Mutating a helical minibinder against a DUF6924 domain

The starting design was a 63-residue helical minibinder that lay against helices and loops of a DUF6924 domain-containing protein from Tetrapyrgos nigripes. All structures and binding outcomes here were computed, and none was measured.

Target sequence: MPERNIALYISSSSITPERRAQIQHALDTTSTEHGQGPARPGWIEFVPDSNTWSIGMSSQDVHQKHSQENVPHYPRRPIIILDERTAQDGTLLVVSPAVDEETDQWKHVELRFALRRVPDTAMNLVIGNQTLEEYKSHVDEDGVFRWFKGSTVPNPDHD

Starting binder: MSLEYFKRRARELEEEGNLDAFKEILARFLKEMYGMSEADVKALIKNVSEKAMKRFAREIDEL

Backbone model:
């Protein structure tokens, strides 16, 4: 059975090839250091053609097309998007639709993460340990999740 | 193990409320499908609760 990977997309033409390579390297390095996801490089990977059709698309439309064209090769959720804000501050957009328990309907849910939080967040979303809503209440003032507020667990990053 | 076998078995174990067996088959899934080490799998699944099991089973077609 082939190993599964998490899909990465680009929605901004401001993401240069050099920036793309830096982000891939940082994701691979983070996965290895924190031990909460596969230690192999490239398990969070750019979908082929991800820098052609997804440019200028909304996150919801990217996810909709992902669901139609790239499943079952990738999990339907989460997906990760490099957008215009990524070009500005290096943060990543995570899209992971969830069932609204009140309406029993799928809803689009997204949240912005510091890059170093993305690998363990992706695995926790895959296995259902967390929902994006559970991260949402812990974002900084700039809307970026960096770690759970009030946690006594040390931040694994040394920045 | 095939993805279809895993999905069927995980749903069965959730319906039975068998969290321990569910975590065991989830561990196999993570090792076989994502290539995770035994140590990393143990750390990740330690926190899997009955709530997480129910959510996983509800959304199992999203794998």
């Amino acid at each position: 059975m082939p190993e599964r990977n998490i899909a990465l997309y680009i929605s901004s033409s401001s993401i240069t090839p050099e920036r793309r390579a830096q982000i891939q390297h940082a994701l691979d390095t983070t996965s290895t250091e924190h031990g909460q996801g596969p230690a192999r490089p490239g398990w969070i990977e750019f979908v082929p053609d991800s820098n052609t059709w997804s440019i200028g698309m909304s996150s919801q439309d990217v996810h909709q097309k992902h669901s139609q064209e790239n499943v079952p090769h990738y999990p339907r959720r989460p997906i990760i998007i490099l957008d215009e804000r990524t070009a500005q501050d290096g943060t990543l957009l995570v899209v992971s639709p969830a069932v609204d328990e009140e309406t029993d309907q799928w809803k689009h849910v997204e949240l912005r993460f510091a890059l170093r939080r993305v690998p363990d967040t992706a695995m926790n979303l895959v296995i259902g340990n967390q929902t994006l809503e559970e991260y949402k209440s812990h974002v900084d003032e700039d809307g970026v999740f960096r770690w759970f507020k009030g946690s006594t667990v040390p931040n694994p990053d040394h920045d | 193990m095939s993805l279809e076998y895993f999905k069927r078995r995980a749903r069965e174990l959730e319906e039975e409320g068998n969290l321990d067996a569910f975590k065991e088959i989830l561990a196999r899934f993570l090792k076989e499908m994502y290539g995770m080490s035994e140590a990393d799998v143990k750390a990740l699944i330690k926190n899997v609760s009955e709530k997480a099991m129910k959510r996983f089973a509800r959304e199992i077609d999203e794998l």

The binder's second and third helices, and the loop between them, met a hydrophobic patch formed by target Met123, Val126 and Ile127. Its fourth helix ran past target Gly128 and Glu134 toward Arg76, Arg77 and Trp106. Each design was compared with the parent sequence, meaning the best one up to that point.

Once p.Ala43Ser and p.Leu63Asp were introduced, the predicted interaction strengthened, and both were carried forward. Binder position 43 had no steady contact either way. At the C-terminus, Leu63 had offered only a backbone hydrogen bond to target Arg4, whereas Asp63 formed a salt bridge with it and hydrogen bonded to the target's Arg76 backbone. An acid plausibly suited this basic corner, although binder Glu62 lost its salt bridge to Arg76.

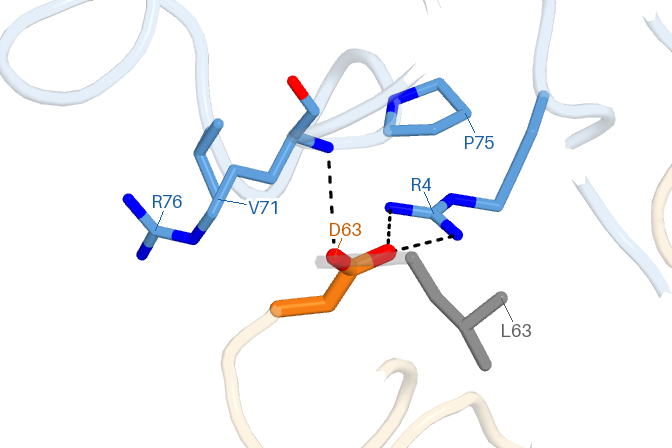
p.Leu63Asp near target Arg4 and Arg76, with the old binder laid onto the new pose (old side chain gray, new orange, target residues blue). In every panel, a dashed line is a polar contact in that particular model; only those that persist from model to model count as bonds in the text.

With p.Leu3Ile and p.Met33Phe, the modelled complex seemed more loosely bound, so both were dropped. Ile3 only grazed target Arg4, which Leu3 had rested against. Phe33 kept the methionine's contacts, including its backbone hydrogen bond with Arg4. These small shifts did not clearly explain the decline.

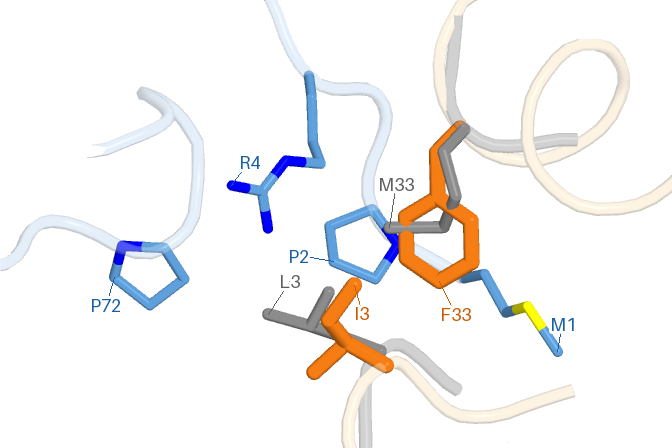
p.Met33Phe and p.Leu3Ile near target Met1 and Arg4.

On the next prediction, p.Tyr34Pro with p.Leu44Lys would make binding much weaker, and the pair was rejected. The variant could not be placed reliably. Binder Tyr34 had nestled among target Arg4, Trp43, Pro75, Met123 and Val126, while Leu44 had covered Met123 and Ile127. Proline could have disrupted the second helix, and lysine would have brought charge to a greasy surface.

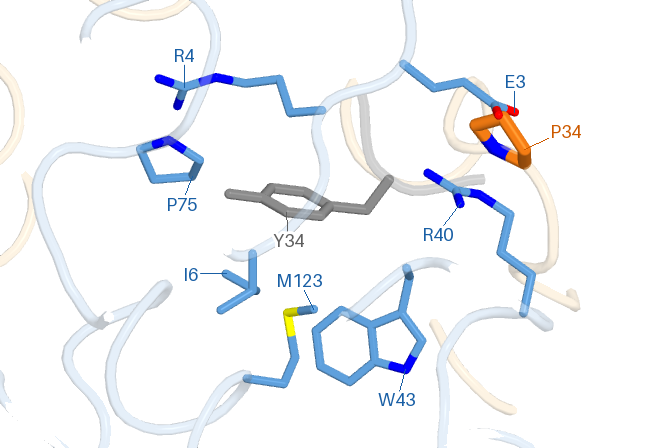
p.Tyr34Pro laid onto the earlier design's pose, near target Arg4, Trp43 and Met123.

The p.Met36Phe and p.Asp40Ile variant showed improved predicted binding and became the parent sequence. In the binder's loop, Phe36 kept the methionine's contacts with target Ala39 and Met123 and added Trp43. Asp40 had hardly reached target Pro38, but Ile40 settled against Gln36, Ala39 and Met123. Together they probably buried more nonpolar surface.

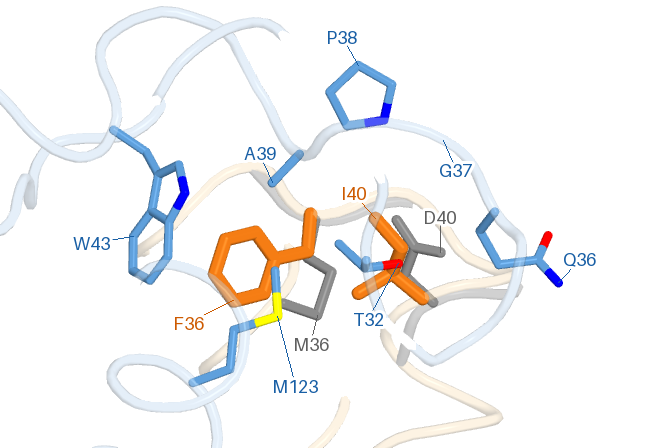
p.Met36Phe and p.Asp40Ile near target Ala39, Trp43 and Met123.

The p.Gly35Leu and p.Phe56Trp mutant was expected to bind less avidly than the parent sequence and was set aside. Leu35 reached target Glu3 and Arg40, where glycine had made little contact. Trp56 stayed on target Ile127 and added a hydrogen bond to the Val126 backbone. The added contacts did not explain the loss, though the binder's loop may have needed glycine's flexibility.

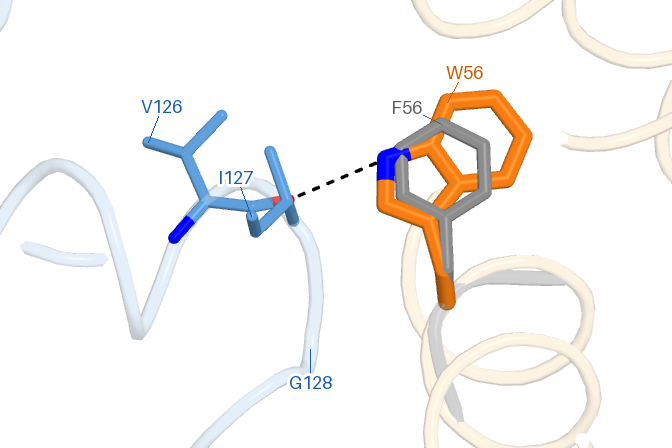
p.Phe56Trp beside target Val126, Ile127 and Gly128.

Once p.Phe36Val and p.Arg55Leu were introduced, the computed interaction weakened sharply, and neither was kept. Val36 lost target Trp43 and Met123. Binder Arg55 had hydrogen bonded to the target's Gly128 backbone, leaned on Thr131 and formed a salt bridge with Glu134, and leucine could make neither polar link. Binder Lys51 picked up Glu134, evidently without making up the difference.

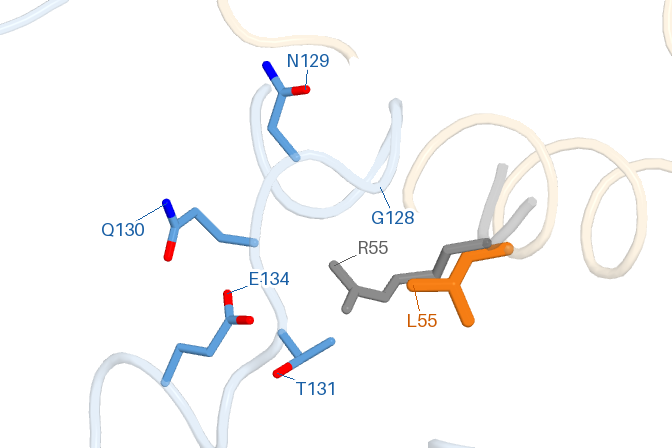
p.Arg55Leu near target Gly128, Thr131 and Glu134.

With p.Ala39Tyr and p.Lys51Tyr, the modelled complex seemed about as tightly bound, and the parent sequence stayed. Tyr39 touched target Gly35 in place of alanine's contact with Gln36. Tyr51 traded a marginal approach to target Glu134 for a hydrogen bond to Glu101. Both binder positions looked tolerant.

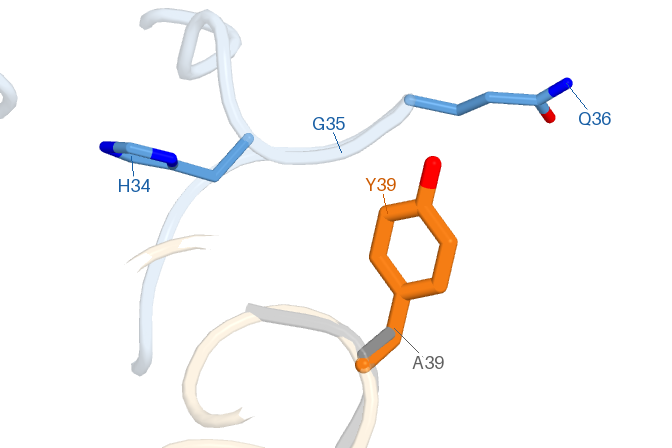
p.Ala39Tyr near target Gly35 and Gln36.

By prediction, p.Leu3Trp with p.Ile40Asp would make binding weaker, so the pair was discarded. Trp3 lay against target Arg4 as leucine had. The restored Asp40 touched target Pro38 and hydrogen bonded to the Ala39 backbone, but gave up Gln36 and Met123. Binder Leu44 also lost target Ile127, suggesting poorer coverage of the hydrophobic patch.

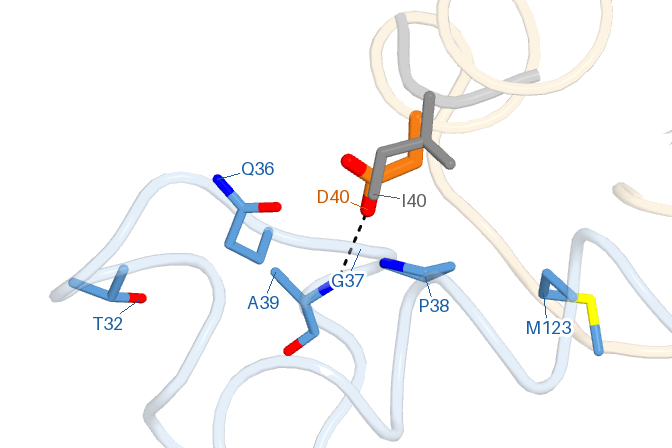
p.Ile40Asp near target Pro38, Ala39 and Met123.

The p.Leu3Ala and p.Arg55Glu variant showed greatly reduced predicted binding and was rejected. Ala3 no longer reached target Arg4. Glu55 lost the arginine's hydrogen bond and salt bridge and put a like charge near target Glu134, while binder Glu59 and Glu62 lost hydrogen bonds farther along the helix. Both replacements of Arg55 had accompanied large declines, implicating it without isolating it.

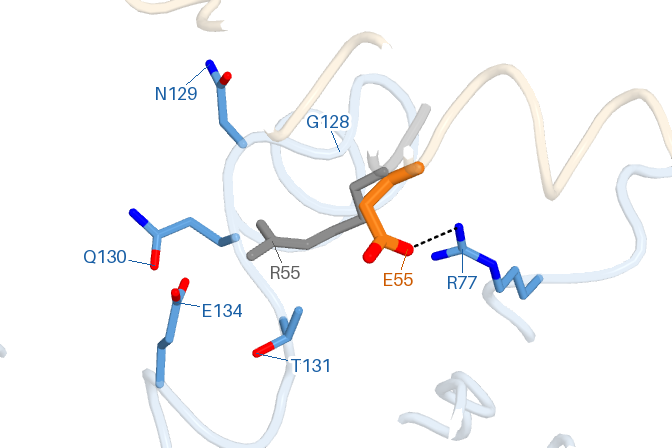
p.Arg55Glu near target Arg77, Gly128 and Glu134.

The p.Ala52Pro and p.Phe56Thr mutant was expected to bind far less avidly and was dropped. Pro52 pressed on target Asn129, which alanine had only skirted. Thr56 still touched target Ile127 and hydrogen bonded to its backbone. Proline probably strained the binder's fourth helix, and threonine offered much less hydrophobic surface than phenylalanine.

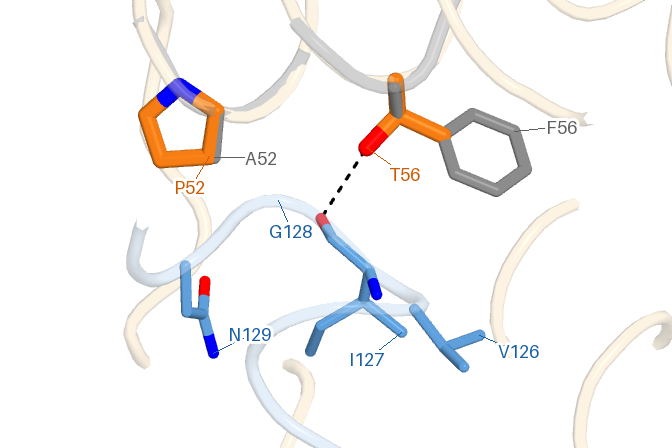
p.Ala52Pro and p.Phe56Thr beside target Ile127, Gly128 and Asn129.

Once p.Lys51Arg and p.Ala52Val were introduced, the predicted interaction persisted essentially unaltered, and neither was adopted. Arg51 turned a glancing contact with target Glu134 into a salt bridge, and Val52 sat more closely against target Gly128 and Asn129. Binder Arg55 already engaged Glu134, so another partner may have added little.

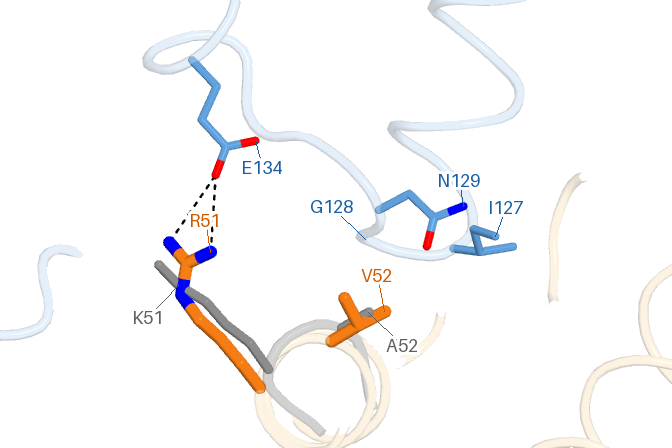
p.Ala52Val and p.Lys51Arg near target Gly128, Asn129 and Glu134.

With p.Arg58Glu and p.Glu62Gln, the modelled complex seemed roughly as tightly bound, leaving the parent sequence in place. Glu58 lost the arginine's salt bridge to target Asp104 and most of its contact with Val99. Gln62 kept the backbone hydrogen bond to target Arg76 and the contact with Trp106. The Asp104 bridge therefore appeared dispensable.

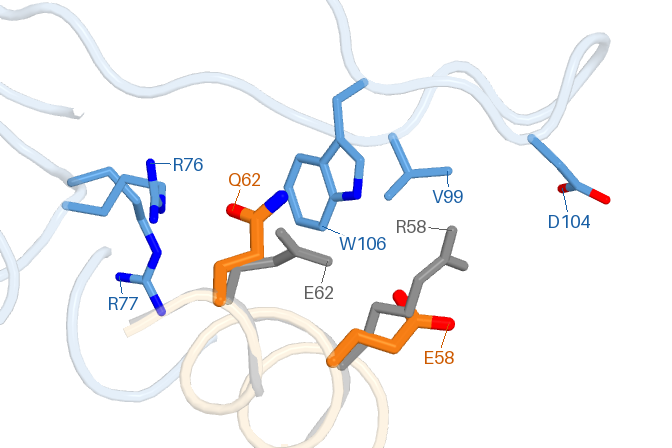
p.Glu62Gln and p.Arg58Glu near target Arg76, Asp104 and Trp106.

As predicted here, p.Phe36Met with p.Ala39Pro would make binding weaker, and both were dropped. Met36 reached the same target residues as phenylalanine, but Pro39 drew away from target Gln36, and binder Ile40 lost target Met123. Either the more flexible methionine or a proline-induced shift in the third helix could have been responsible.

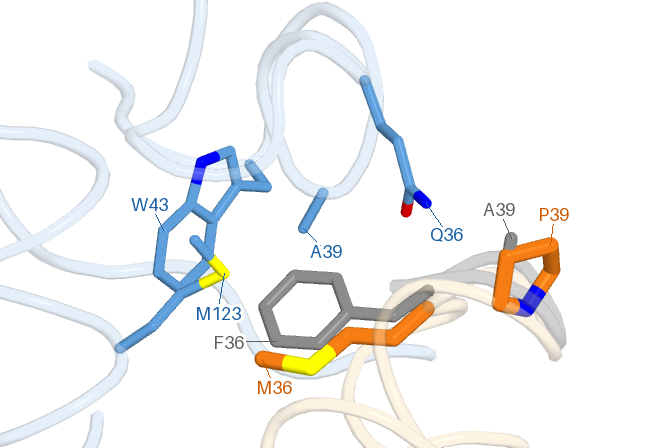
p.Phe36Met and p.Ala39Pro near target Gln36, Trp43 and Met123.

The p.Phe29Trp and p.Glu59Leu variant showed reduced predicted binding and was not kept. Trp29 lost phenylalanine's faint contact with target Val126. Leu59 still lay against target Arg77 and Trp106, without the glutamate's backbone hydrogen bond to Arg77. An acid may have suited that arginine better, or tryptophan may have disturbed the binder's own packing.

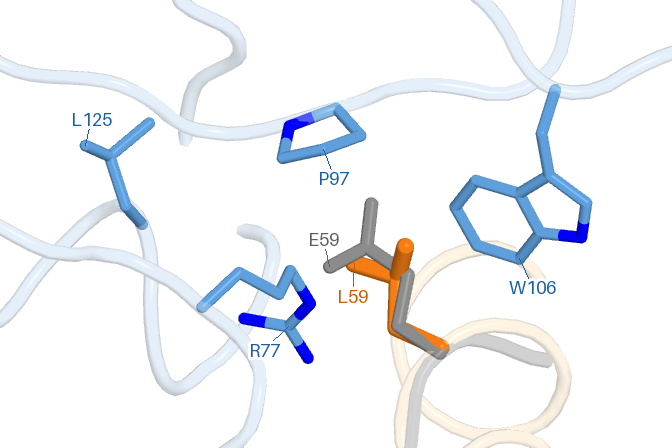
p.Glu59Leu near target Arg77 and Trp106.

The p.Leu44Trp and p.Glu62Asp mutant was expected to bind more avidly and became the parent sequence. Trp44 kept leucine's contacts with target His34, Met123 and Ile127 and spread onto Thr32, Glu33, Asp120 and Asn124, though the backbone hydrogen bond to Asn129 was lost. Asp62 kept the glutamate's contacts and added salt bridges with target Arg76 and Arg77. The broad indole apparently filled space between a target loop and helix while the shorter acid fitted the arginines, but their contributions were not separated.

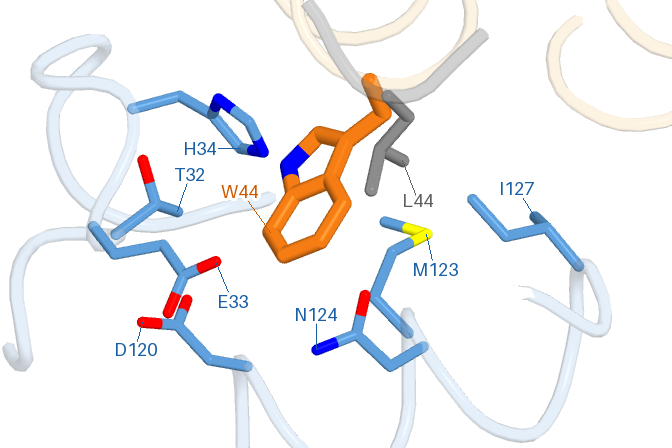
p.Leu44Trp among target His34, Asp120, Met123, Asn124 and Ile127.

Once p.Leu3Lys and p.Ala52Leu were introduced, the computed interaction weakened severely, and the pair was rejected. No dependable binding arrangement emerged. In the parent sequence, Leu3 touched target Pro72 and Ala52 lay against target Gly128. Leucine may have been too long for a gap that had accepted valine, and lysine may have been unwelcome near the target's arginines.

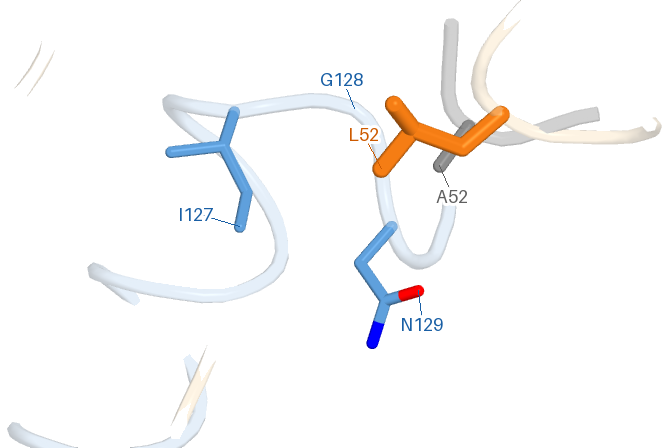
p.Ala52Leu beside target Ile127, Gly128 and Asn129.

With p.Met33Gln and p.Glu59Asp, the modelled complex seemed about as tightly bound, and the parent sequence was retained. Gln33 preserved the backbone hydrogen bonds with target Glu3 and Arg4, which needed no particular side chain. Asp59 largely withdrew from target Arg77 and Trp106 and lost the hydrogen bond, suggesting that charge mattered more there than those close contacts.

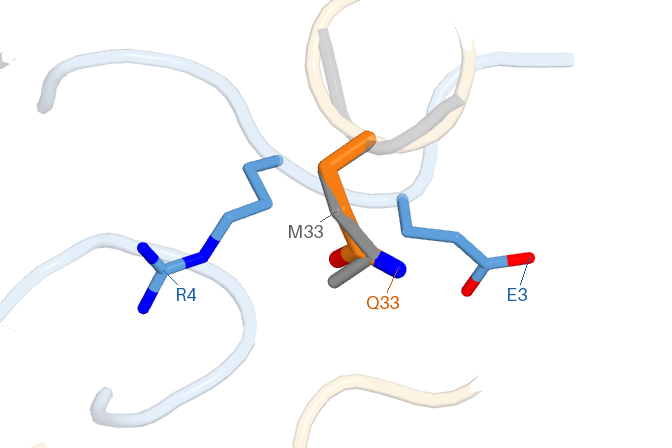
p.Met33Gln beside target Glu3 and Arg4.

On this prediction, p.Leu26Tyr with p.Ser43Glu would make binding much weaker, so neither was kept. Tyr26 remained on target Ile127 and added a hydrogen bond to the Val126 backbone, while Glu43 touched target His34 and Gln36 as serine had. Elsewhere, binder Met33 lost target Glu3 and binder Arg55 lost its packing against Gly128. Crowding may have shifted the binder, but the contacts did not account for so large a drop.

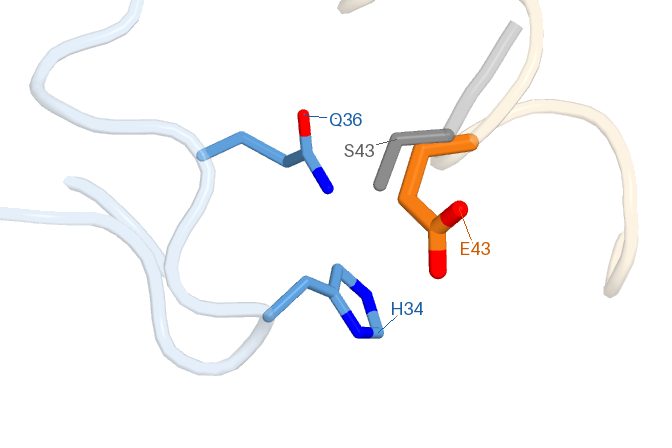
p.Ser43Glu beside target His34 and Gln36.

The best design overall carried p.Met36Phe, p.Asp40Ile, p.Ala43Ser, p.Leu44Trp, p.Glu62Asp and p.Leu63Asp. It had a confidently modelled interface and was predicted to bind far better than the start.

Final binder: MSLEYFKRRARELEEEGNLDAFKEILARFLKEMYGFSEAIVKSWIKNVSEKAMKRFAREIDDD

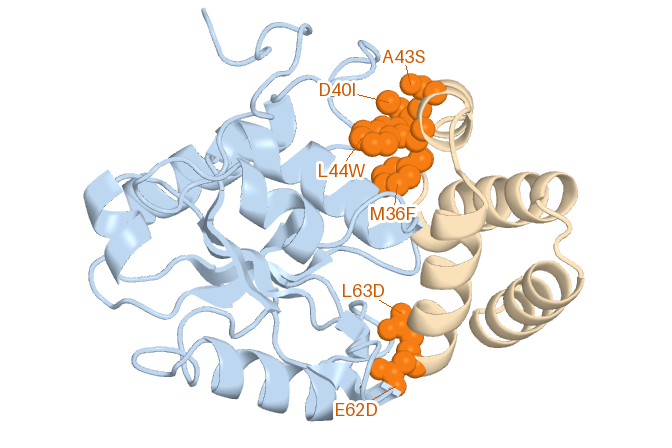
The whole final complex, with the target pale blue, the binder pale orange and side chains that differ from the start as orange spheres.

Although mutations always came in pairs, the predictions favored a consistent pattern. The target's patch of Trp43, Met123, Val126 and Ile127 was best covered by binder Tyr34, Phe36, Trp44, Leu26 and Phe56, with a hydrophobic Ile40 alongside. Arginine was favored at binder position 55, where it reached both the target's Gly128 backbone and Glu134. So were acids at 59, 62 and 63, facing target Arg4, Arg76 and Arg77. Position 33 seemed to work mainly through its backbone, 51 and 58 tolerated change, and 43 and 52 fared best when small. The predictions argued against prolines in the binder's helices, replacing Leu3 or Gly35, shrinking the aromatic side chains, and adding bulk at 26 or 56 merely to gain a hydrogen bond.